# Side-chain replacements in a minibinder against a Glycine cytochrome b5 domain protein

The binder covers a largely helical surface of a cytochrome b5 heme-binding domain-containing protein from Glycine subgen. Soja, where aromatic and methionine side chains lie alongside lysines and acidic residues. All changes in binding, like the structures behind them, come from computation rather than experiment.

Target sequence: MVASCVKGGGHVYDVSIEKSFYSLGGPYAMFAGKDASRALAKMSKNDDDISPSLDDLSDKEIDILNDWENKFQAKYPVVARVLN

Starting 75-residue binder: SEKAIIEGIKELRQEFRNLLEEQKKKVKTKAQREIVFNIEPILHEVPEGDPNPLLTLNALRRFKEKIEEKIKAAQ

The predicted pose of the binder on its target:
């Protein structure tokens, strides 16, 4: 079974309940097992944006990341945090 | 009021549903496909009913602005 976890904003989410979104052909398939923080903030599917980097993000992009985090935390179990 | 916020959420979600259908008819490029793939999760992850409607409404407004930017950029 492929691991069904996505990282975003310092949290690791178990997204296995949403197989259709994270499986091949789904809108988030590229994020499975990856850190999607930058991609979520920018609402981007570019490979260069599949990254933990928040460098040079605007205040609006940070707000968008927070919006996605709030929705993910309401829906998916948080199974770990990324510590620095 | 809470009633007005909930109606605003319903209206924005309907706008996203309409926009999704419109964009699906236009898909020719990678950038246009990306717009469709950005709208689908908005409708999926941002429910009509939730315990914090104001937060949801504000998120939908920000998502709409970003999607409109991407549509303009894809022209």

At the start, binder helix 2 lies against target Phe21, Pro27, Tyr28, Met43 and Trp68, while helix 3 meets target Lys42, Met43 and the stretch from Lys60 to Asn70. Each round makes replacements in the current lead, the best binder so far, and is compared with it.

## Round 1: p.Val46Phe

The loop replacement p.Val46Phe is predicted to boost binding. Valine only grazes target Lys71, whereas phenylalanine rests against both Lys71 and Trp68, so the larger side chain probably buries more nonpolar surface. Contacts also shift elsewhere, with binder Phe37 gaining target Met30 and Lys45. The variant becomes the current lead.

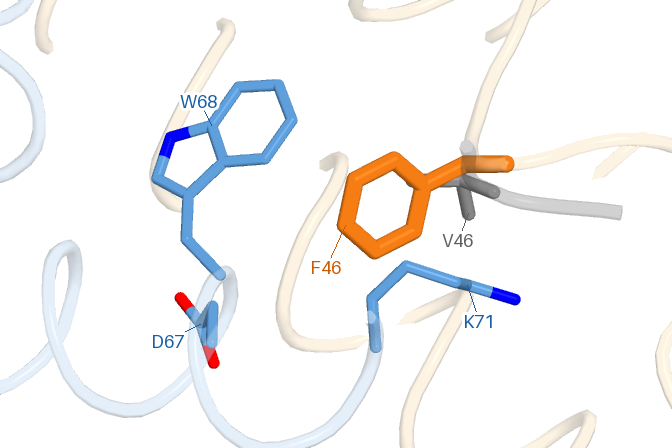
The p.Val46Phe site, with the old side chain in gray, the new one in orange and target Asp67, Trp68 and Lys71 in blue. These views use one predicted model apiece and draw its polar contacts as dashes; the discussion ignores those that don't recur across predictions.

## Round 2: p.Phe37Ile and p.Asn38Ile

Together, p.Phe37Ile and p.Asn38Ile in helix 2 are predicted to be neutral. Position 37 loses target Pro27, Tyr28 and Met30, keeping only Lys45. Position 38 stays against target Met43 but gives up its hydrogen bond to that backbone. These losses do not explain the unchanged ranking, although the replacements could offset each other. Neither is kept.

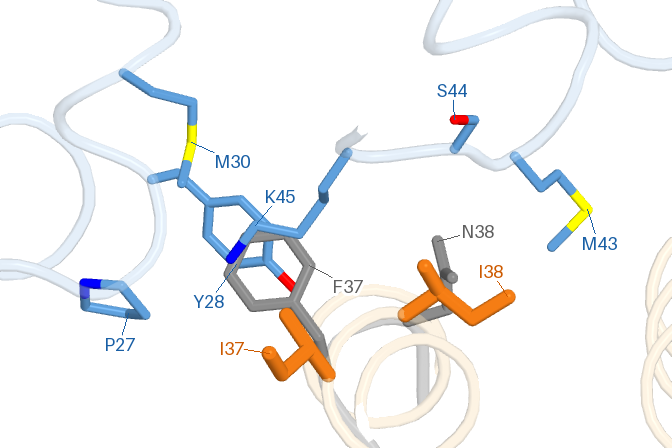
The p.Phe37Ile and p.Asn38Ile sites with target Pro27, Tyr28, Met30, Met43 and Lys45.

## Round 3: p.Ile42Thr, p.Phe46Leu and p.Asp50Glu

With p.Ile42Thr in helix 2 and p.Phe46Leu and p.Asp50Glu in the loop, predicted affinity decreases sharply. In the current lead, Ile42 contacts target Met43 and Trp68, Phe46 contacts target Trp68 and Lys71, and Asp50 forms a salt bridge with that lysine. The variant cannot be placed reliably on the target and is dropped. Reduced hydrophobic packing is a possible cause, but no single replacement can be blamed.

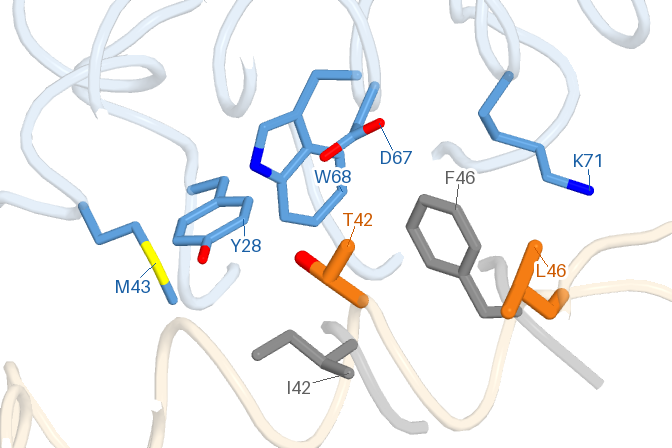
The p.Phe46Leu and p.Ile42Thr sites, overlaid on the earlier design's pose, with target Tyr28, Met43, Trp68 and Lys71.

## Round 4: p.Glu45Met

Predicted affinity is essentially unchanged by p.Glu45Met in helix 2. Glutamate forms a salt bridge with target Lys75 and a hydrogen bond with Tyr76, but sits near the like charge of target Glu18. Methionine trades these for broader packing that adds target Lys71, Phe72 and Tyr76. The gains and losses plausibly cancel, and the binder keeps Glu45.

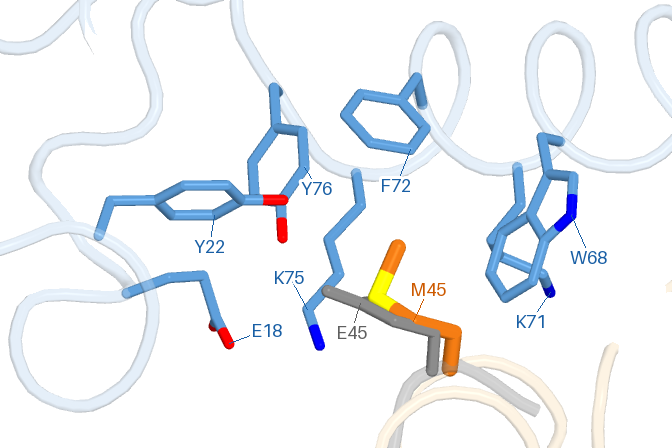
The p.Glu45Met site with target Glu18, Trp68, Lys71, Phe72, Lys75 and Tyr76.

## Round 5: p.Glu34Arg and p.Pro41Phe

The helix 2 pair p.Glu34Arg and p.Pro41Phe is predicted to be beneficial. Hydrogen bonding at position 34 moves from target Ser44 and the Lys45 backbone to Asn46. Binder Pro41 touches target Phe21 and Tyr28, whereas phenylalanine reaches Tyr28, Phe31, Leu40 and Trp68. Filling this hydrophobic pocket and removing a proline from a helix could both help, although neither replacement is tested alone here. Both pass into the current lead.

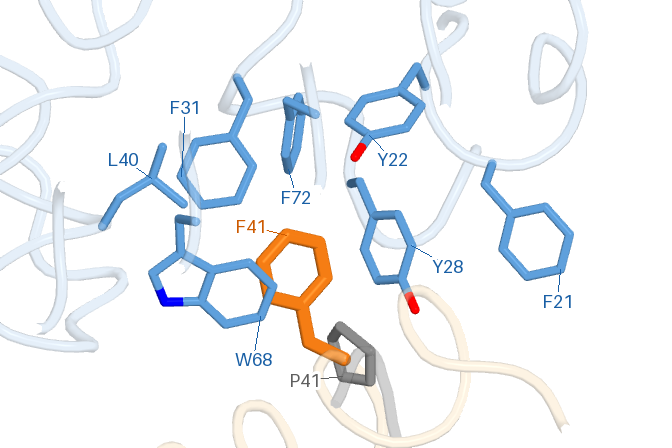
The p.Pro41Phe site with target Phe21, Tyr28, Phe31, Leu40 and Trp68.

## Round 6: p.Asp50Trp

In the loop, p.Asp50Trp is predicted to diminish binding. Tryptophan lies against target Lys71 but cannot reproduce the salt bridge made by aspartate. Charge pairing appears to be worth more than bulk here, and the binder retains Asp50.

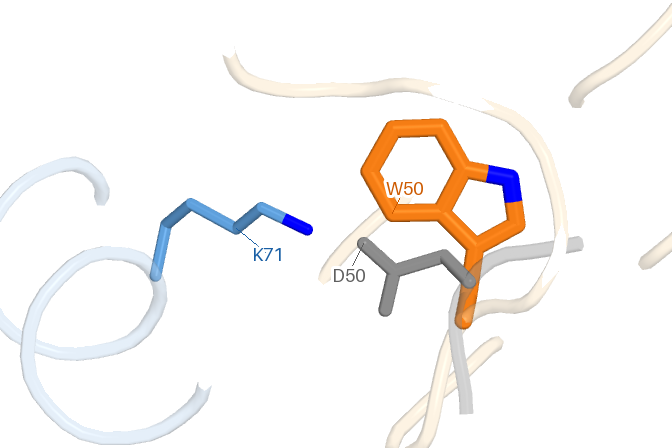
The p.Asp50Trp site with target Lys71.

## Round 7: p.Phe37Met, p.Glu45Pro and p.Lys66Arg

The variant combining p.Phe37Met and p.Glu45Pro in helix 2 with p.Lys66Arg in helix 3 ranks far lower. In the current lead, Phe37 contacts target Tyr28, Met30, Phe31 and Lys45; Glu45 bonds with target Tyr22, Lys75 and Tyr76; and Lys66 pairs with target Glu61. No dependable bound arrangement emerges for the variant, which is discarded. Proline removes the carboxylate and may distort the helix, but its effect cannot be separated from the others.

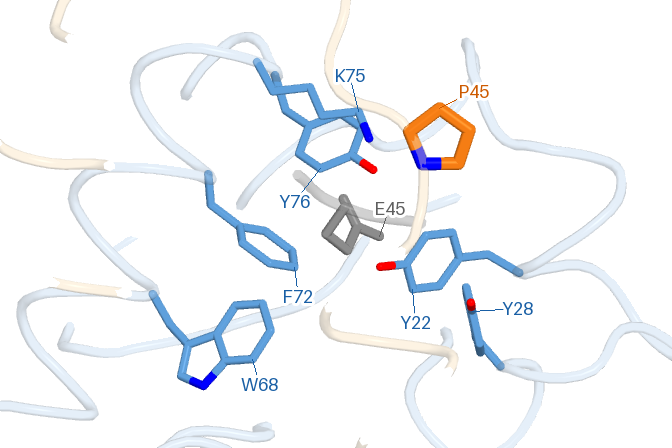
The p.Glu45Pro site, overlaid on the earlier design's pose, with target Tyr22, Trp68, Lys75 and Tyr76.

## Round 8: p.Arg33Glu

The charge reversal p.Arg33Glu in helix 2 is predicted to be neutral. Neither side chain makes lasting contact with the target, which probably explains the tolerance. The current lead is unchanged.

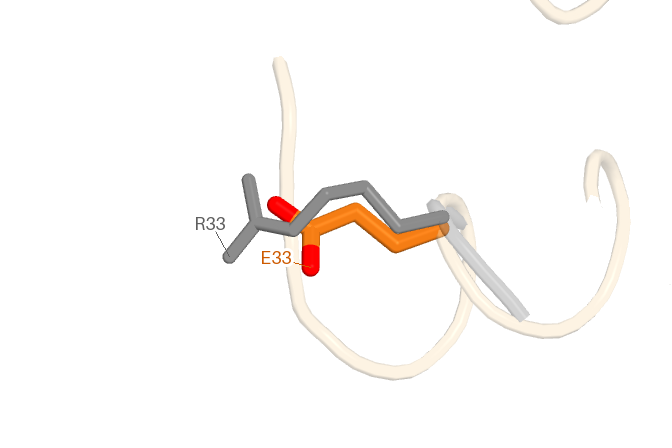
The p.Arg33Glu site, with no target residue near enough to be drawn.

## Round 9: p.Ile67Asn

With p.Ile67Asn in helix 3, the design ranks about level with the current lead. Isoleucine rests on target Met43, while asparagine only brushes it. Other binder residues also cover this methionine, which may make the contact dispensable. The replacement is not carried forward.

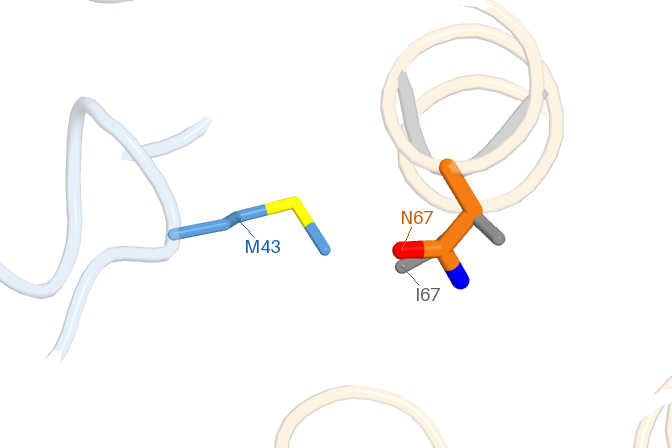
The p.Ile67Asn site with target Met43.

## Round 10: p.Arg34Ile and p.Phe37Tyr

When p.Arg34Ile and p.Phe37Tyr enter helix 2, predicted affinity decreases. Position 34 loses its contact with target Lys45 and its hydrogen bond to Asn46. Binder Tyr37 makes a backbone hydrogen bond to target Tyr28 but no longer nestles against Tyr28, Met30 and Phe31. The hydroxyl may suit this nonpolar patch poorly, though either replacement could be responsible. Both are dropped.

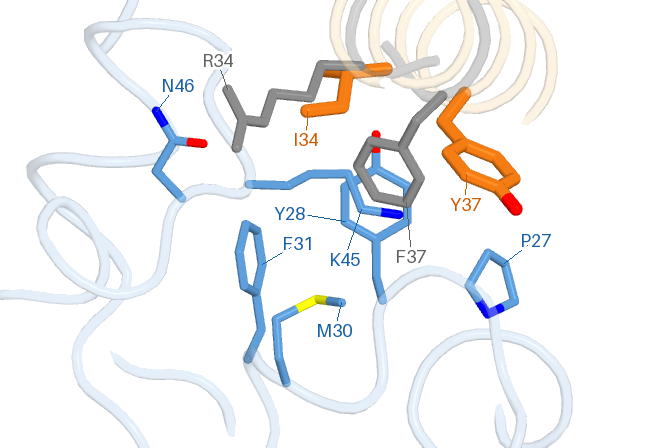
The p.Phe37Tyr and p.Arg34Ile sites with target Tyr28, Met30, Phe31, Lys45 and Asn46.

## Round 11: p.Glu45Trp and p.Lys66Tyr

Combining p.Glu45Trp in helix 2 with p.Lys66Tyr in helix 3 is predicted to be strongly deleterious. Tryptophan packs broadly but forfeits the salt bridge to target Lys75 and the hydrogen bonds to Tyr22 and Tyr76. Position 66 loses its salt bridge to target Glu61 and its contact with Ile64, engaging target Lys42 instead. Binder Phe37 and Phe41 also lose target Phe31, suggesting that the added bulk disturbs the fit as well as removing charge pairs. The current lead stands.

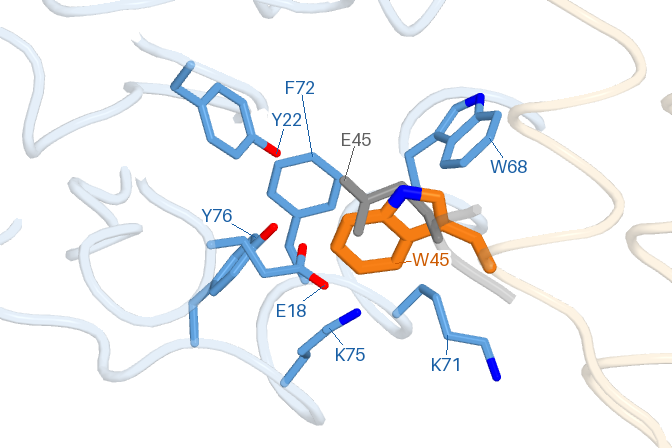
The p.Glu45Trp site with target Tyr22, Trp68, Lys71, Phe72, Lys75 and Tyr76.

## Round 12: p.Gln32Asp, p.Asn38Leu and p.Phe46Ser

With p.Gln32Asp and p.Asn38Leu in helix 2 and p.Phe46Ser in the loop, predicted affinity increases. Position 32 has no persistent target contact in either form. Binder Leu38 gives up the hydrogen bond to the target Met43 backbone but offers that methionine a nonpolar partner. Binder Ser46 loses target Trp68 and scarcely reaches Lys71, while binder Thr56 and Lys70 gain hydrogen bonds to target Lys71 and the Met43 backbone, respectively.

These gains may outweigh the lost ring, but the credit cannot be assigned. All three replacements enter the current lead, so Phe46, although favored over valine in round 1, is dispensable in this setting.

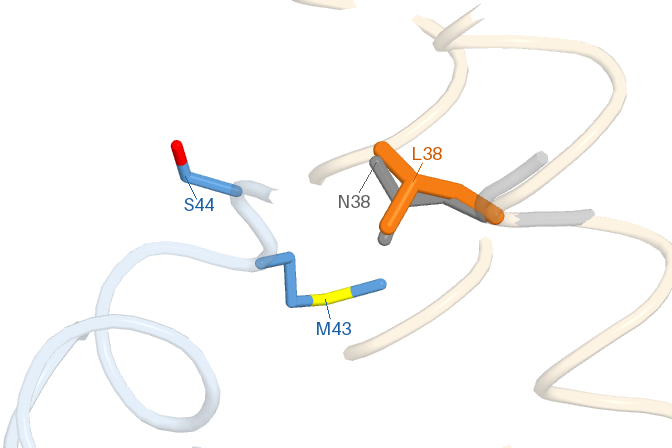
The p.Asn38Leu site with target Met43 and Ser44.

## Round 13: p.Arg34Tyr, p.Glu45Gln and p.Phe63Met

A variant carrying p.Arg34Tyr and p.Glu45Gln in helix 2 and p.Phe63Met in helix 3 ranks lower. Tyrosine preserves the contacts with target Lys45 and Asn46. Glutamine reduces the salt bridge with target Lys75 to a hydrogen bond and loses Tyr76, while methionine keeps target Met43 and Trp68 but loses Ile64 and Asp67. Because an uncharged residue 45 is tolerated in round 4, the thinner packing at position 63 may contribute. None is retained.

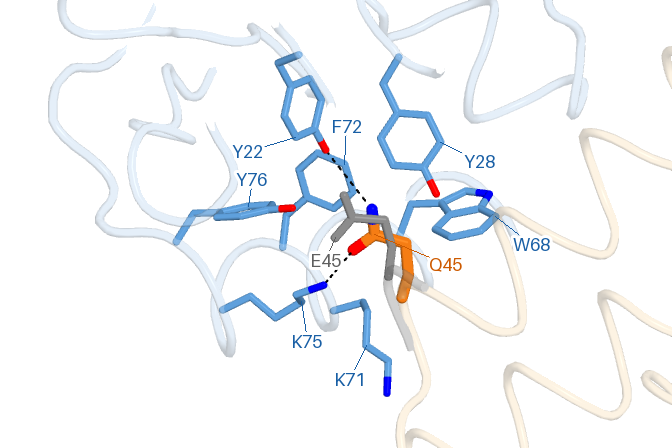
The p.Glu45Gln site with target Tyr22, Trp68, Lys75 and Tyr76.

## Round 14: p.Arg34Glu

Restoring the starting residue in helix 2 through p.Arg34Glu leaves predicted affinity about the same. Glutamate still lies against target Lys45 and bonds to its backbone instead of to Asn46. This indifference to charge suggests that p.Pro41Phe supplies most of the gain in round 5. The current lead keeps Arg34.

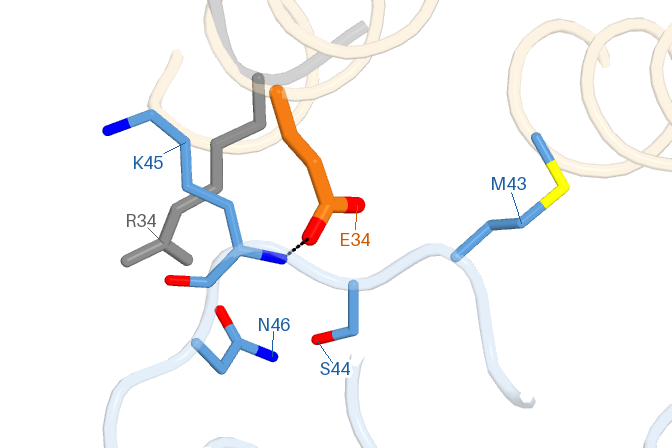
The p.Arg34Glu site with target Ser44, Lys45 and Asn46.

## Round 15: p.Glu45Arg

On its own, p.Glu45Arg in helix 2 is predicted to diminish binding greatly. Glutamate pairs with target Lys75 and accepts hydrogen bonds from Tyr22 and Tyr76, whereas the variant's placement is too uncertain to assign contacts. Since methionine is tolerated here, the likely problem is a long, positive side chain beside target Lys75, more than the missing salt bridge alone. The binder keeps Glu45.

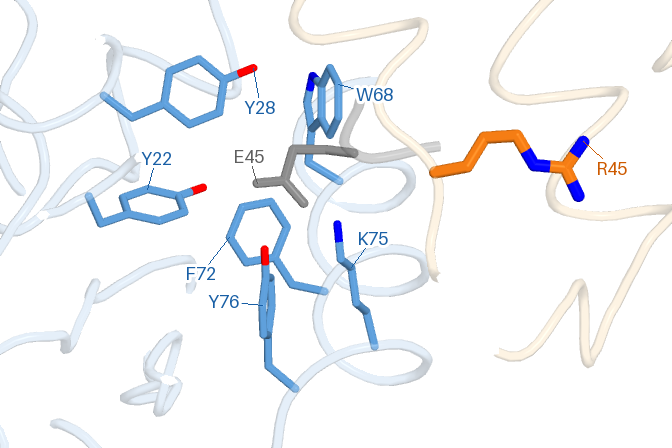
The p.Glu45Arg site, overlaid on the earlier design's pose, with target Tyr22, Trp68, Lys75 and Tyr76.

## Round 16: p.Arg62Leu

The helix 3 replacement p.Arg62Leu ranks far lower than the current lead. Arginine lies along target Asp63 and forms a salt bridge with Asp67. Leucine touches target Lys60, Asp63 and Ile64 but offers this acidic patch no countercharge, which probably accounts for the decline. It is not adopted.

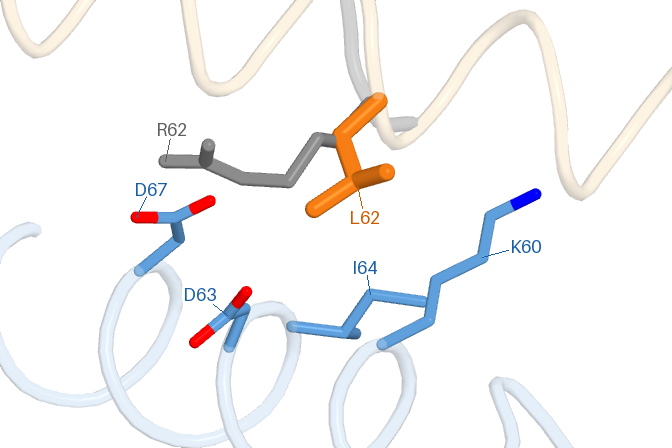
The p.Arg62Leu site with target Lys60, Asp63, Ile64 and Asp67.

## The final design and the target's preferences

The best design is the one from round 12: SEKAIIEGIKELRQEFRNLLEEQKKKVKTKADRRIVFLIEFILHESPEGDPNPLLTLNALRRFKEKIEEKIKAAQ

It differs from the start by p.Gln32Asp, p.Glu34Arg, p.Asn38Leu, p.Pro41Phe and p.Val46Ser. It ranks far higher than the starting binder, and its interface is predicted with confidence.

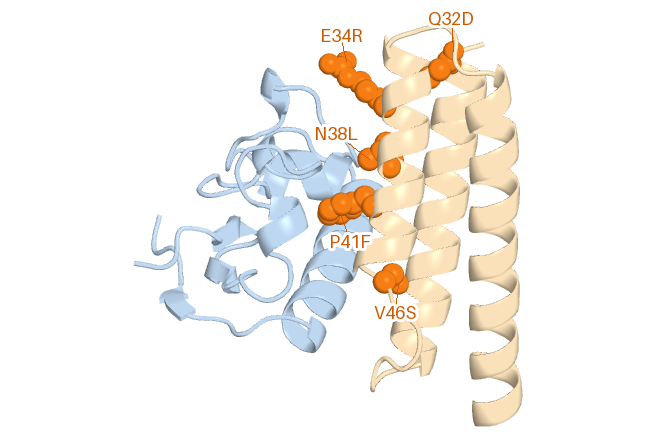
The final complex, with the target in pale blue, the binder in pale orange and side chains that differ from the start as orange spheres.

The predictions favor a hydrophobic center. Binder Phe41 sits among target Tyr28, Leu40, Trp68 and Phe72, and binder Phe37 covers target Tyr28, Met30 and Phe31. Binder Leu38, Ile42 and Phe63 surround target Met43, with the latter two also reaching Trp68. The evidence for these positions comes from combined replacements and is strongest for Phe41; isoleucine at 37 is tolerated in one combination.

Around this center, the predictions favor complementary charges, most clearly binder Arg62 against target Asp67 and binder Asp50 against target Lys71. Binder Lys66 pairs with target Glu61, although it is never changed alone. Position 45 accepts glutamate or methionine, while positions 33, 34 and 67 tolerate the single replacements tried. At position 46, phenylalanine outranks valine, yet serine serves in the best combination.

The predictions argue against a positive charge at binder position 45 and against trading the salt bridges at 50 and 62 for hydrophobic contact. Less certainly, they also disfavor proline or tryptophan at 45, tyrosine at 37 or 66, and smaller side chains at 42 and 63.